Student: The target is a DUF1697 domain-containing protein from Henriciella: MRLNRWITFLRGVNVGSGKRLPMKALAAALEEAGYTNVATYIQSGNIVFDSEHDNYWDVSADLTDLLRENFDITPRSQVYAPQDLVRIITLNPYKDEGLEEPKSVHFFLLAEPAEEARLDDLQEIKAHNEAFELTDEAFYLLAPDGIGRSKLVEKLDRLLGVPMTGRNMRTIYKVAELAGLDVEAL

The starting minibinder is: SYKAYKAIFESLMPGKEPTQEVVREVYRRFKERVKERGLDLDEGRQMFQFFLREWRNKAAAAAQ

Modelled complex:
């Protein structure tokens, strides 16, 4: 019996007026289903756990079934191994800015490569103090004034054209720490 | 199903490194073959990220 560690970011949970997903109840349901070392961070659907599953699709399918069975919701999940999160964090070009102000740096984790992204349009609409970088796994945004009034963020879904879920750098590093990663080396 | 998507992916990646340019081309061809075989393209897109992560992790381990 070999356990593997998994990191999951749920898309669109606990936002607006939709049905709430109590994260403590989710953790309890995961433990009841046989997952171990379950940890969650804040209400945005950040989960770490150990499982005998040795592949992404079994984890993803099992989470989908568990969420439907126990909570009557089917949010999409983005499943990562610890080394995936290391790669994504390491490729962030705004590490220094984020260490100074973690809420000014945002990781938009992509569900699929954004091969038809309209980067020129994003460049034209961004604020003068915003900067971004796109990889096949993430869109990194430096937003010193936050994302709430960002015209770039308002159009991001349309201009990237792929499903994504956003987390600020504080959240990313907290989840990495819960996953047992050495965040001081990142 | 999952095995059908994986077979398509594994037919496209041998002998290549998972650089962004290569990944873009592999993904384009992957989508074409998913469509040609009548498989669900939305499911295929999600599966591709899983296969890409596995590919990159294996390539990184081999470079160690």
């Amino acid at each position: 019996m070999r356990l593997n560690r998994w990191i999951t970011f749920l898309r669109g949970v606990n936002v607006g007026s939709g049905k709430r997903l109590p994260m403590k109840a989710l953790a309890a349901a995961l433990e009841e289903a046989g997952y171990t070392n379950v940890a969650t961070y804040i209400q945005s659907g950040n989960i770490v756990f150990d499982s005998e599953h040795d592949n992404y699709w079994d984890v993803s399918a099992d989470l989908t079934d568990l969420l439907r069975e126990n909570f009557d919701i089917t949010p999409r999940s983005q499943v990562y191994a610890p080394q995936d999160l290391v790669r994504i964090i390491t490729l962030n070009p705004y590490k220094d800015e984020g260490l100074e102000e973690p809420k000014s740096v945002h990781f938009f984790l992509l569900a699929e490569p954004a091969e038809e992204a309209r980067l020129d349009d994003l460049q034209e609409i961004k604020a003068h103090n915003e900067a971004f970088e796109l990889t096949d796994e993430a869109f990194y945004l430096l937003a010193p004034d936050g994302i709430g009034r960002s015209k770039l963020v308002e159009k991001l879904d349309r201009l990237l054209g792929v499903p994504m879920t956003g987390r600020n750098m504080r959240t990313i590093y907290k989840v990495a720490e819960l996953a047992g990663l050495d965040v001081e080396a990142l | 199903s999952y095995k059908a998507y994986k077979a398509i992916f594994e037919s496209l990646m041998p002998g290549k490194e998972p650089t962004q340019e290569v990944v873009r081309e592999v993904y384009r061809r992957f989508k074409e073959r998913v469509k040609e075989r009548g498989l669900d393209l939305d499911e295929g897109r999600q599966m591709f990220q899983f296969f890409l992560r596995e590919w990159r992790n294996k390539a990184a381990a081999a470079a160690q």

Tutor: Nothing here has been made or tested, so every structure and binding effect is a prediction.

Student: What's the binding verdict on Y27->S/R45->K/R53->H? Binder Y27 touches target E112, P113 and E115, and R45 pairs with target E112. R53 lies against target Y56, Y80 and D84, hydrogen-bonds to Y80 and the V79 backbone, and salt-bridges E137.

Tutor: No real change is predicted, so the starting design remains our template. S27 hydrogen-bonds to target E115, K45 touches E112 without a salt bridge, and H53 keeps the packing and hydrogen-bonds to E137. New contacts from binder V23, R24 and R28 may offset the lost bonds.

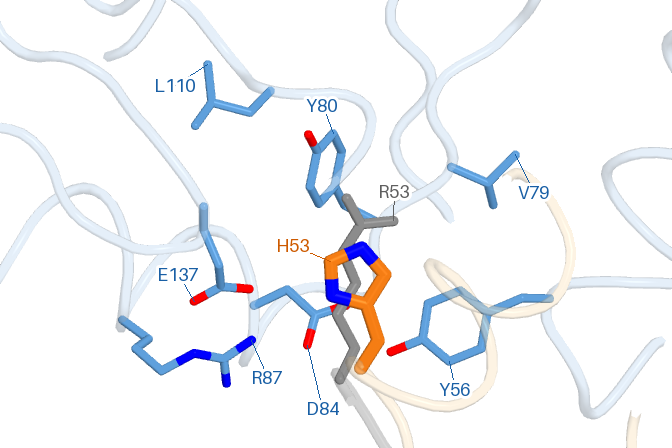
R53->H near target Y56, Y80, D84 and E137, with the old side chain gray, the new one orange and target residues blue. Dashes in these pictures mark polar contacts in a single prediction; only those that persist from model to model count as bonds in the text.

Student: Is R45->Y/R56->Q worth synthesizing for tighter binding? Binder R45 salt-bridges target E112, while R56 pairs with target D136 and E137, close to the positive R87.

Tutor: No, it is predicted to bind far worse, with no reliable placement on the target. Removing two positive charges that face acidic residues is a plausible cause, though neither mutation can be blamed alone.

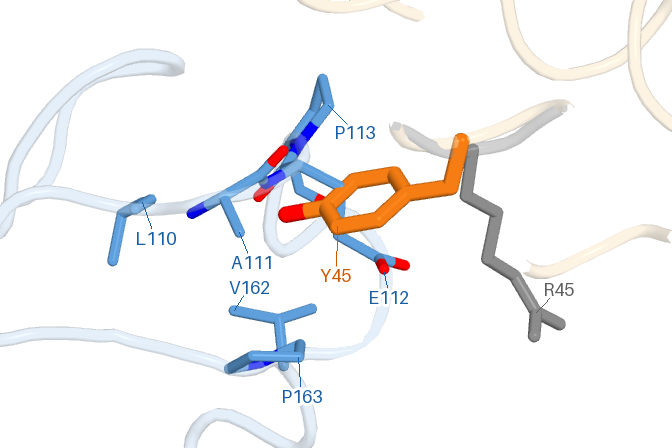
R45->Y laid onto the template's pose, near target A111, E112 and P113.

Student: Would R53->S help or hurt? That is the binder arginine reaching target Y56, V79, Y80, D84 and E137.

Tutor: It is predicted to hurt. Serine keeps only the contact with target Y56, and binder Q49 loses its hydrogen bonds to the target backbone. Serine is probably too short to span a site that the larger histidine partly fills.

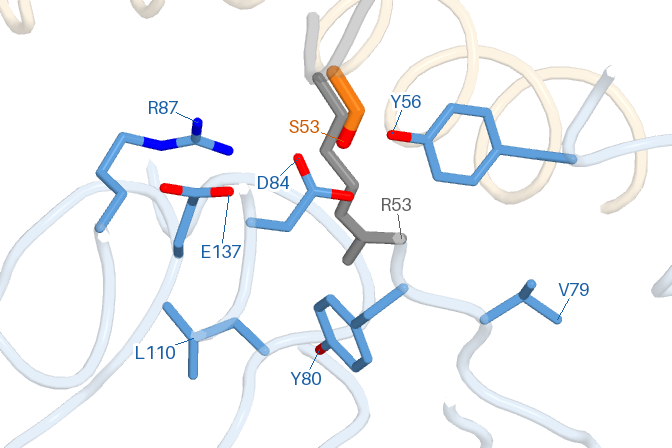
R53->S among target Y56, V79, Y80, D84 and E137.

Student: Is M47->A an improvement over the template? Binder M47, in the third helix, makes no lasting contact with the target.

Tutor: Yes, a predicted improvement, and it becomes the template. A47 rests against target W57, binder E43 now reaches that ring too, and binder Q46 hydrogen-bonds to target S60, although Q49 loses some contact. The smaller side chain probably lets the helix settle closer to the tryptophan.

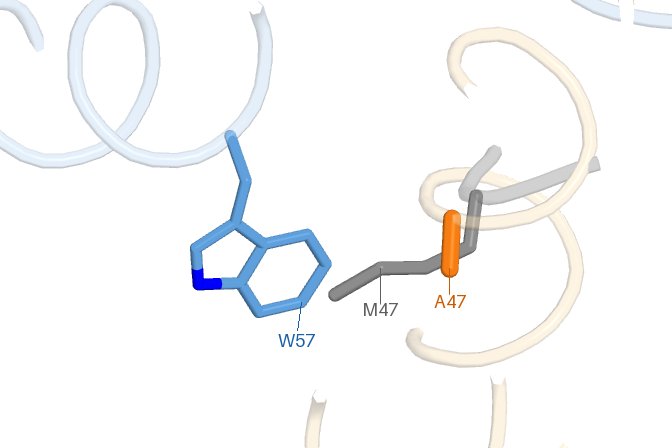
M47->A beside target W57.

Student: How does K31->F/E43->I/N57->Q fare? Binder K31 salt-bridges target E115, E43 touches target W57, and N57 hydrogen-bonds to target Y56, D84 and R87.

Tutor: Predicted binding is far weaker, and no convincing complex emerges. Phenylalanine cannot form the salt bridge, and the longer glutamine may misalign the asparagine's hydrogen bonds, but the three mutations' effects can't be separated.

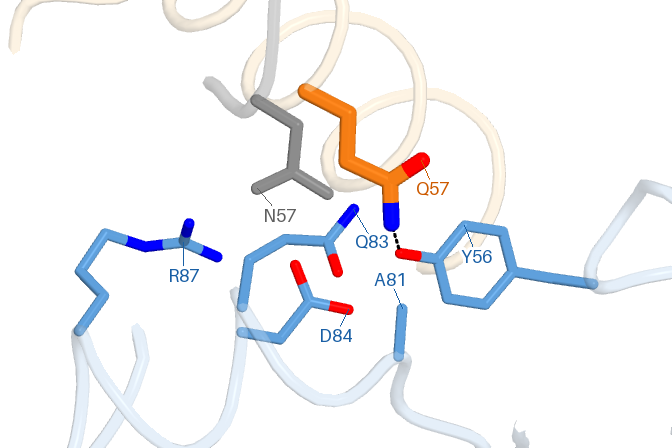
N57->Q near target Y56, Q83, D84 and R87.

Student: Would Y2->L be worth making? Binder Y2, in the first helix, leans on target W57.

Tutor: No, it is predicted to bind worse. Leucine still touches W57, and the binder even gains contacts elsewhere, so the contacts don't explain the drop. A flat aromatic ring may simply suit the tryptophan better.

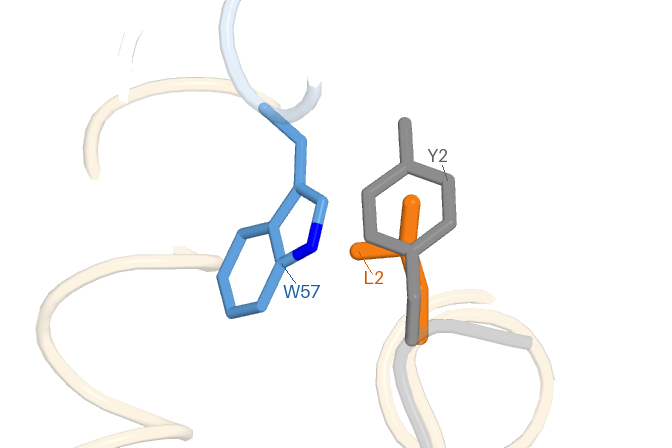
Y2->L beside target W57.

Student: Does Y27->F/R45->K/Q49->V help or hurt? All three binder residues face one target loop: Y27 hydrogen-bonds to E112 and touches P113 and E115, R45 pairs with E112, and Q49 touches A111.

Tutor: It is predicted to help greatly, and this mutant is the new template. F27 covers target E112 and P113, K45 keeps the salt bridge, and V49 meets E112. Binder Y5 also reaches target W57. Nonpolar side chains may suit the proline and the glutamate's carbon stem, with lysine satisfying the charge, but no single mutation can take the credit.

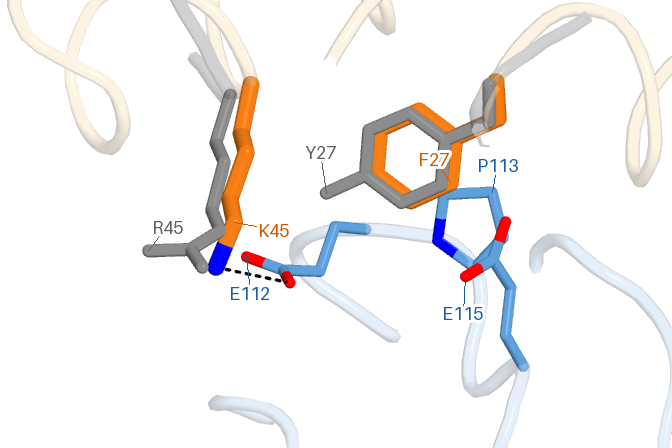
Y27->F/R45->K near target E112, P113 and E115.

Student: Does F27->I/F50->D/R53->P improve on that? Binder F27 covers target E112 and P113, F50 sits against target Y56, W57 and S60, and R53 holds its network around target Y80 and E137.

Tutor: No, it's a large predicted step backward, with no dependable binding arrangement. Aspartate brings charge to an aromatic patch, proline tends to break helices, and position 27 loses its ring. Any of these could contribute.

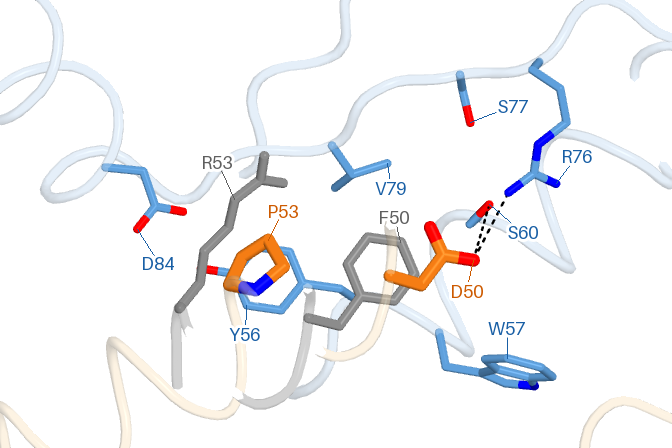
F50->D/R53->P near target Y56, W57, S60, V79 and D84.

Student: What's the verdict on E43->V/K45->R/F50->R? Binder E43 touches target W57, K45 pairs with target E112, and F50 nestles against target Y56, W57 and S60.

Tutor: Unfavorable: much weaker predicted binding. V43 only grazes W57, while R45 keeps the salt bridge. R50 still meets both target rings and hydrogen-bonds to S60, but binder Y5 and Q46 lose their contacts. Burying a charge in place of phenylalanine is my main suspect, though it isn't isolated here.

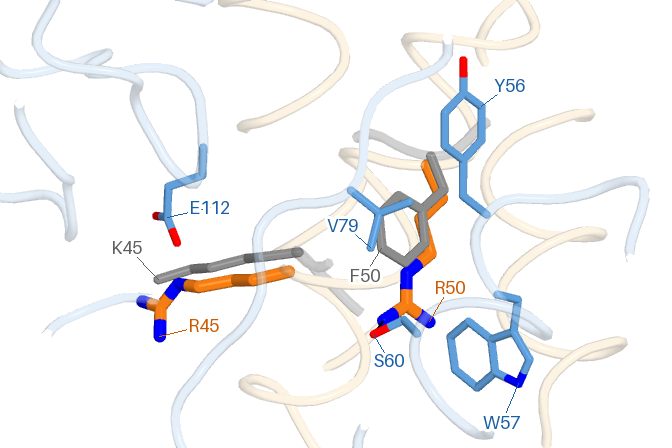
K45->R/F50->R near target Y56, W57, S60 and E112.

Student: Is Q20->N/E54->D worth synthesizing? Binder Q20 touches target T135 and hydrogen-bonds to the D136 backbone, and E54 lies against target Y56.

Tutor: No, it is expected to bind far worse. N20 loses steady contact, while D54 still touches Y56. Binder R53 loses its hydrogen bond to target Y80, and Y5 and R24 lose contacts too. Both side chains keep their chemistry but shorten by one carbon, so reach may matter at one or both positions.

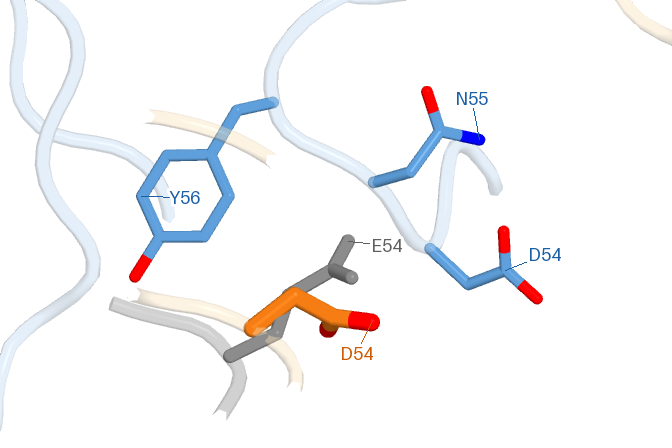
E54->D near target D54, N55 and Y56.

Student: Would R28->F/E43->D/F50->Y help or hurt? Binder R28 just brushes target E115, E43 touches target W57, and F50 occupies the patch around target Y56 and W57.

Tutor: It hurts badly in the prediction, and the binder shifts position. F28 finds no steady partner, D43 pairs with target R76, and Y50 keeps both rings while hydrogen-bonding to the target's V79 backbone. The binder's first helix gives up W57 and gains contact with P113. The new polar bonds may favor a poorer overall fit.

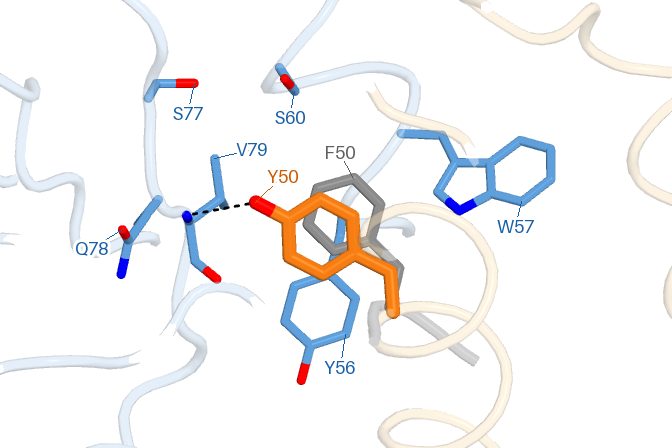
F50->Y near target Y56, W57 and V79.

Student: Is Q20->R better than the template? The binder's glutamine contacts target T135 and the D136 backbone.

Tutor: No, it's predicted to be on par, so the template stays. Arginine hydrogen-bonds to the backbone of target L134 instead, which looks like an even trade.

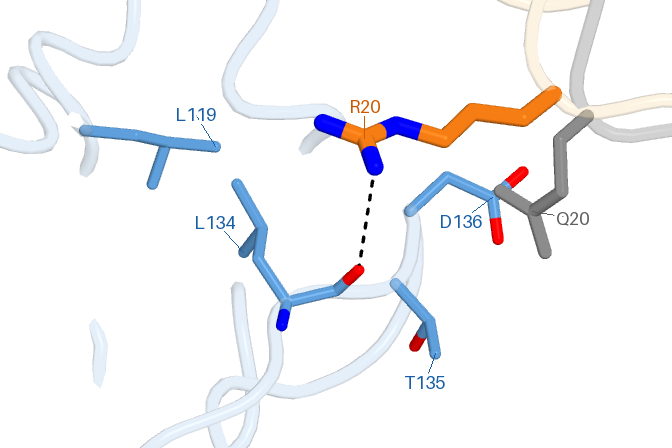
Q20->R near target L134, T135 and D136.

Student: And the verdict on Y2->F/V49->A/R53->T? Binder Y2 touches target W57, V49 touches target E112, and R53 stretches between target Y56 and E137.

Tutor: Far weaker predicted binding, without a trustworthy docked structure. Threonine at 53 is a likely contributor, since the similarly short serine hurts on its own, but the other mutations may add to the loss.

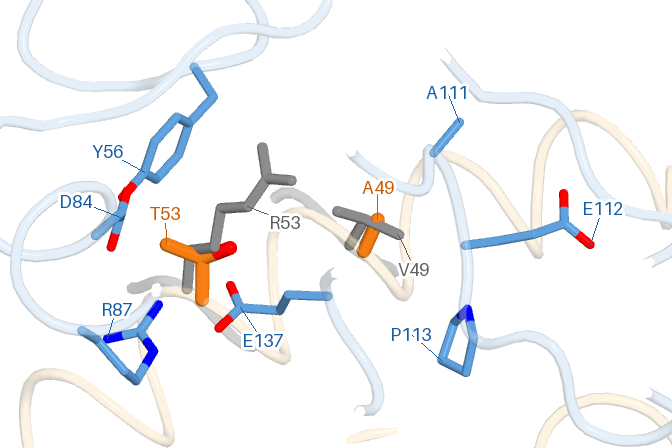
V49->A/R53->T near target Y56, D84, E112 and E137.

Student: Is R53->M worth making? The binder's arginine both rests against target Y56, Y80 and D84 and bonds to V79, Y80 and E137.

Tutor: No, it is expected to bind far worse, and its position on the target is uncertain. Methionine is long but has no charge or side-chain hydrogen-bond donor. With serine doing poorly and histidine tolerated in a combined mutant, this suggests the site wants both size and polar bonding.

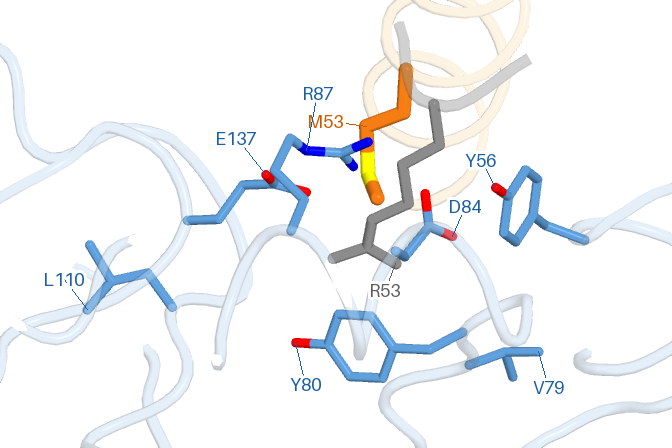
R53->M among target Y56, V79, Y80, D84 and E137.

Student: Would E43->M help or hurt? Binder E43 lies along target W57.

Tutor: Neither, really, according to the prediction, and the template is unchanged. Methionine touches the same ring, so the contact probably depends on the side chain's carbon stretch more than its charge.

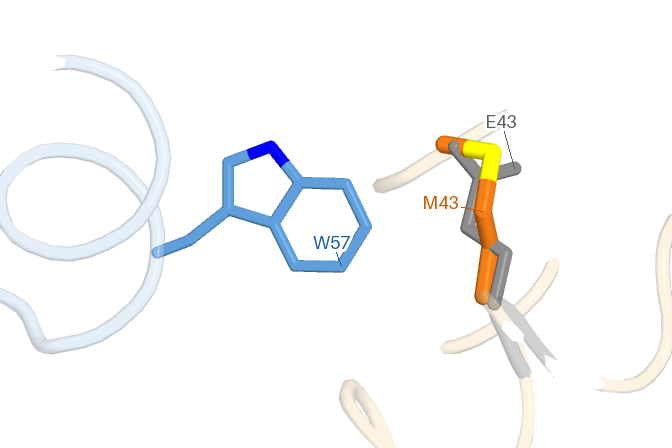
E43->M beside target W57.

Student: Is V49->I an improvement? Binder V49 sits against target E112.

Tutor: No, predicted binding is about the same, and we keep valine. Isoleucine touches target A111 instead, binder F48 regains target P113, and binder R24 loses its hydrogen bond to the E115 backbone. There seems to be room for the extra carbon, with no net benefit.

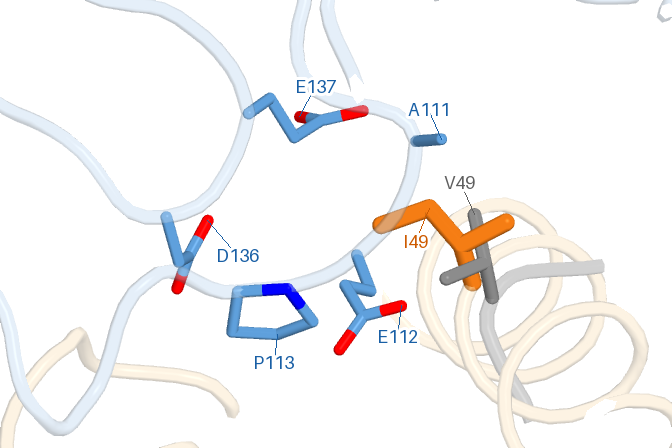
V49->I near target A111, E112 and P113.

Student: What's the verdict on R56->K/A60->E? Binder R56 salt-bridges target D136 and E137 but lies near the like-charged R87. Binder A60 has no stable target contact.

Tutor: Favorable: stronger predicted binding, and both mutations enter the template. K56 keeps the D136 salt bridge and touches R87 and E137, while E60 salt-bridges target R87 and hydrogen-bonds to Q83. Binder Y5, R24 and V49 lose some contacts. Giving R87 an acidic partner and easing the nearby repulsion probably outweighs that, though each mutation's share is unknown.

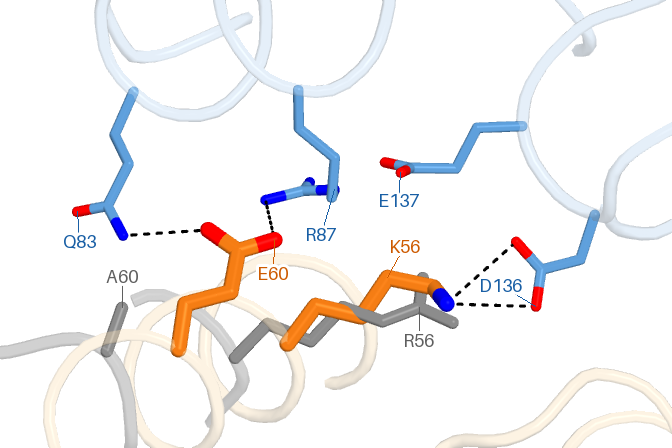
R56->K/A60->E near target Q83, R87, D136 and E137.

Student: Which design is best overall?

Tutor: That last template, which is predicted to bind far better than the start. It carries Y27->F/R45->K/M47->A/Q49->V/R56->K/A60->E: SYKAYKAIFESLMPGKEPTQEVVREVFRRFKERVKERGLDLDEGKQAFVFFLREWKNKAEAAAQ

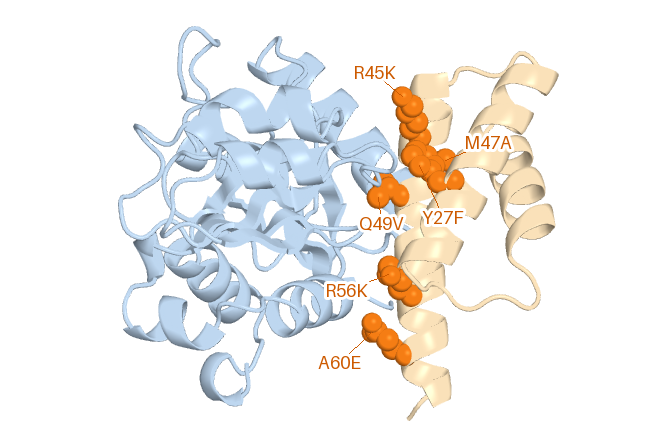
The final complex, with the target pale blue, the binder pale orange and side chains that differ from the start as orange spheres.

Student: So what does this target want from a binder?

Tutor: The predictions favor an interface carried mainly by the binder's third helix. Around target Y56 and W57, they favor binder F50, tyrosine over leucine at 2, and a small alanine at 47, with glutamate or methionine at 43. At binder 53 they favor a large hydrogen-bond donor, with arginine reaching target V79, Y80 and E137.

At the target loop around E112 and P113, the favored combination is binder F27, K45 and valine or isoleucine at 49, with K31 pairing with target E115. Around target R87 and D136, it is binder K56 and E60, alongside the hydrogen bonds of N57.

The clearest things to avoid are a short or nonpolar residue at binder 53 and leucine at 2. On evidence from combined mutations only, the predictions also argue against charge or a hydroxyl at 50, shortening 20 and 54 together, and removing the positive charges that face the target's acidic loops.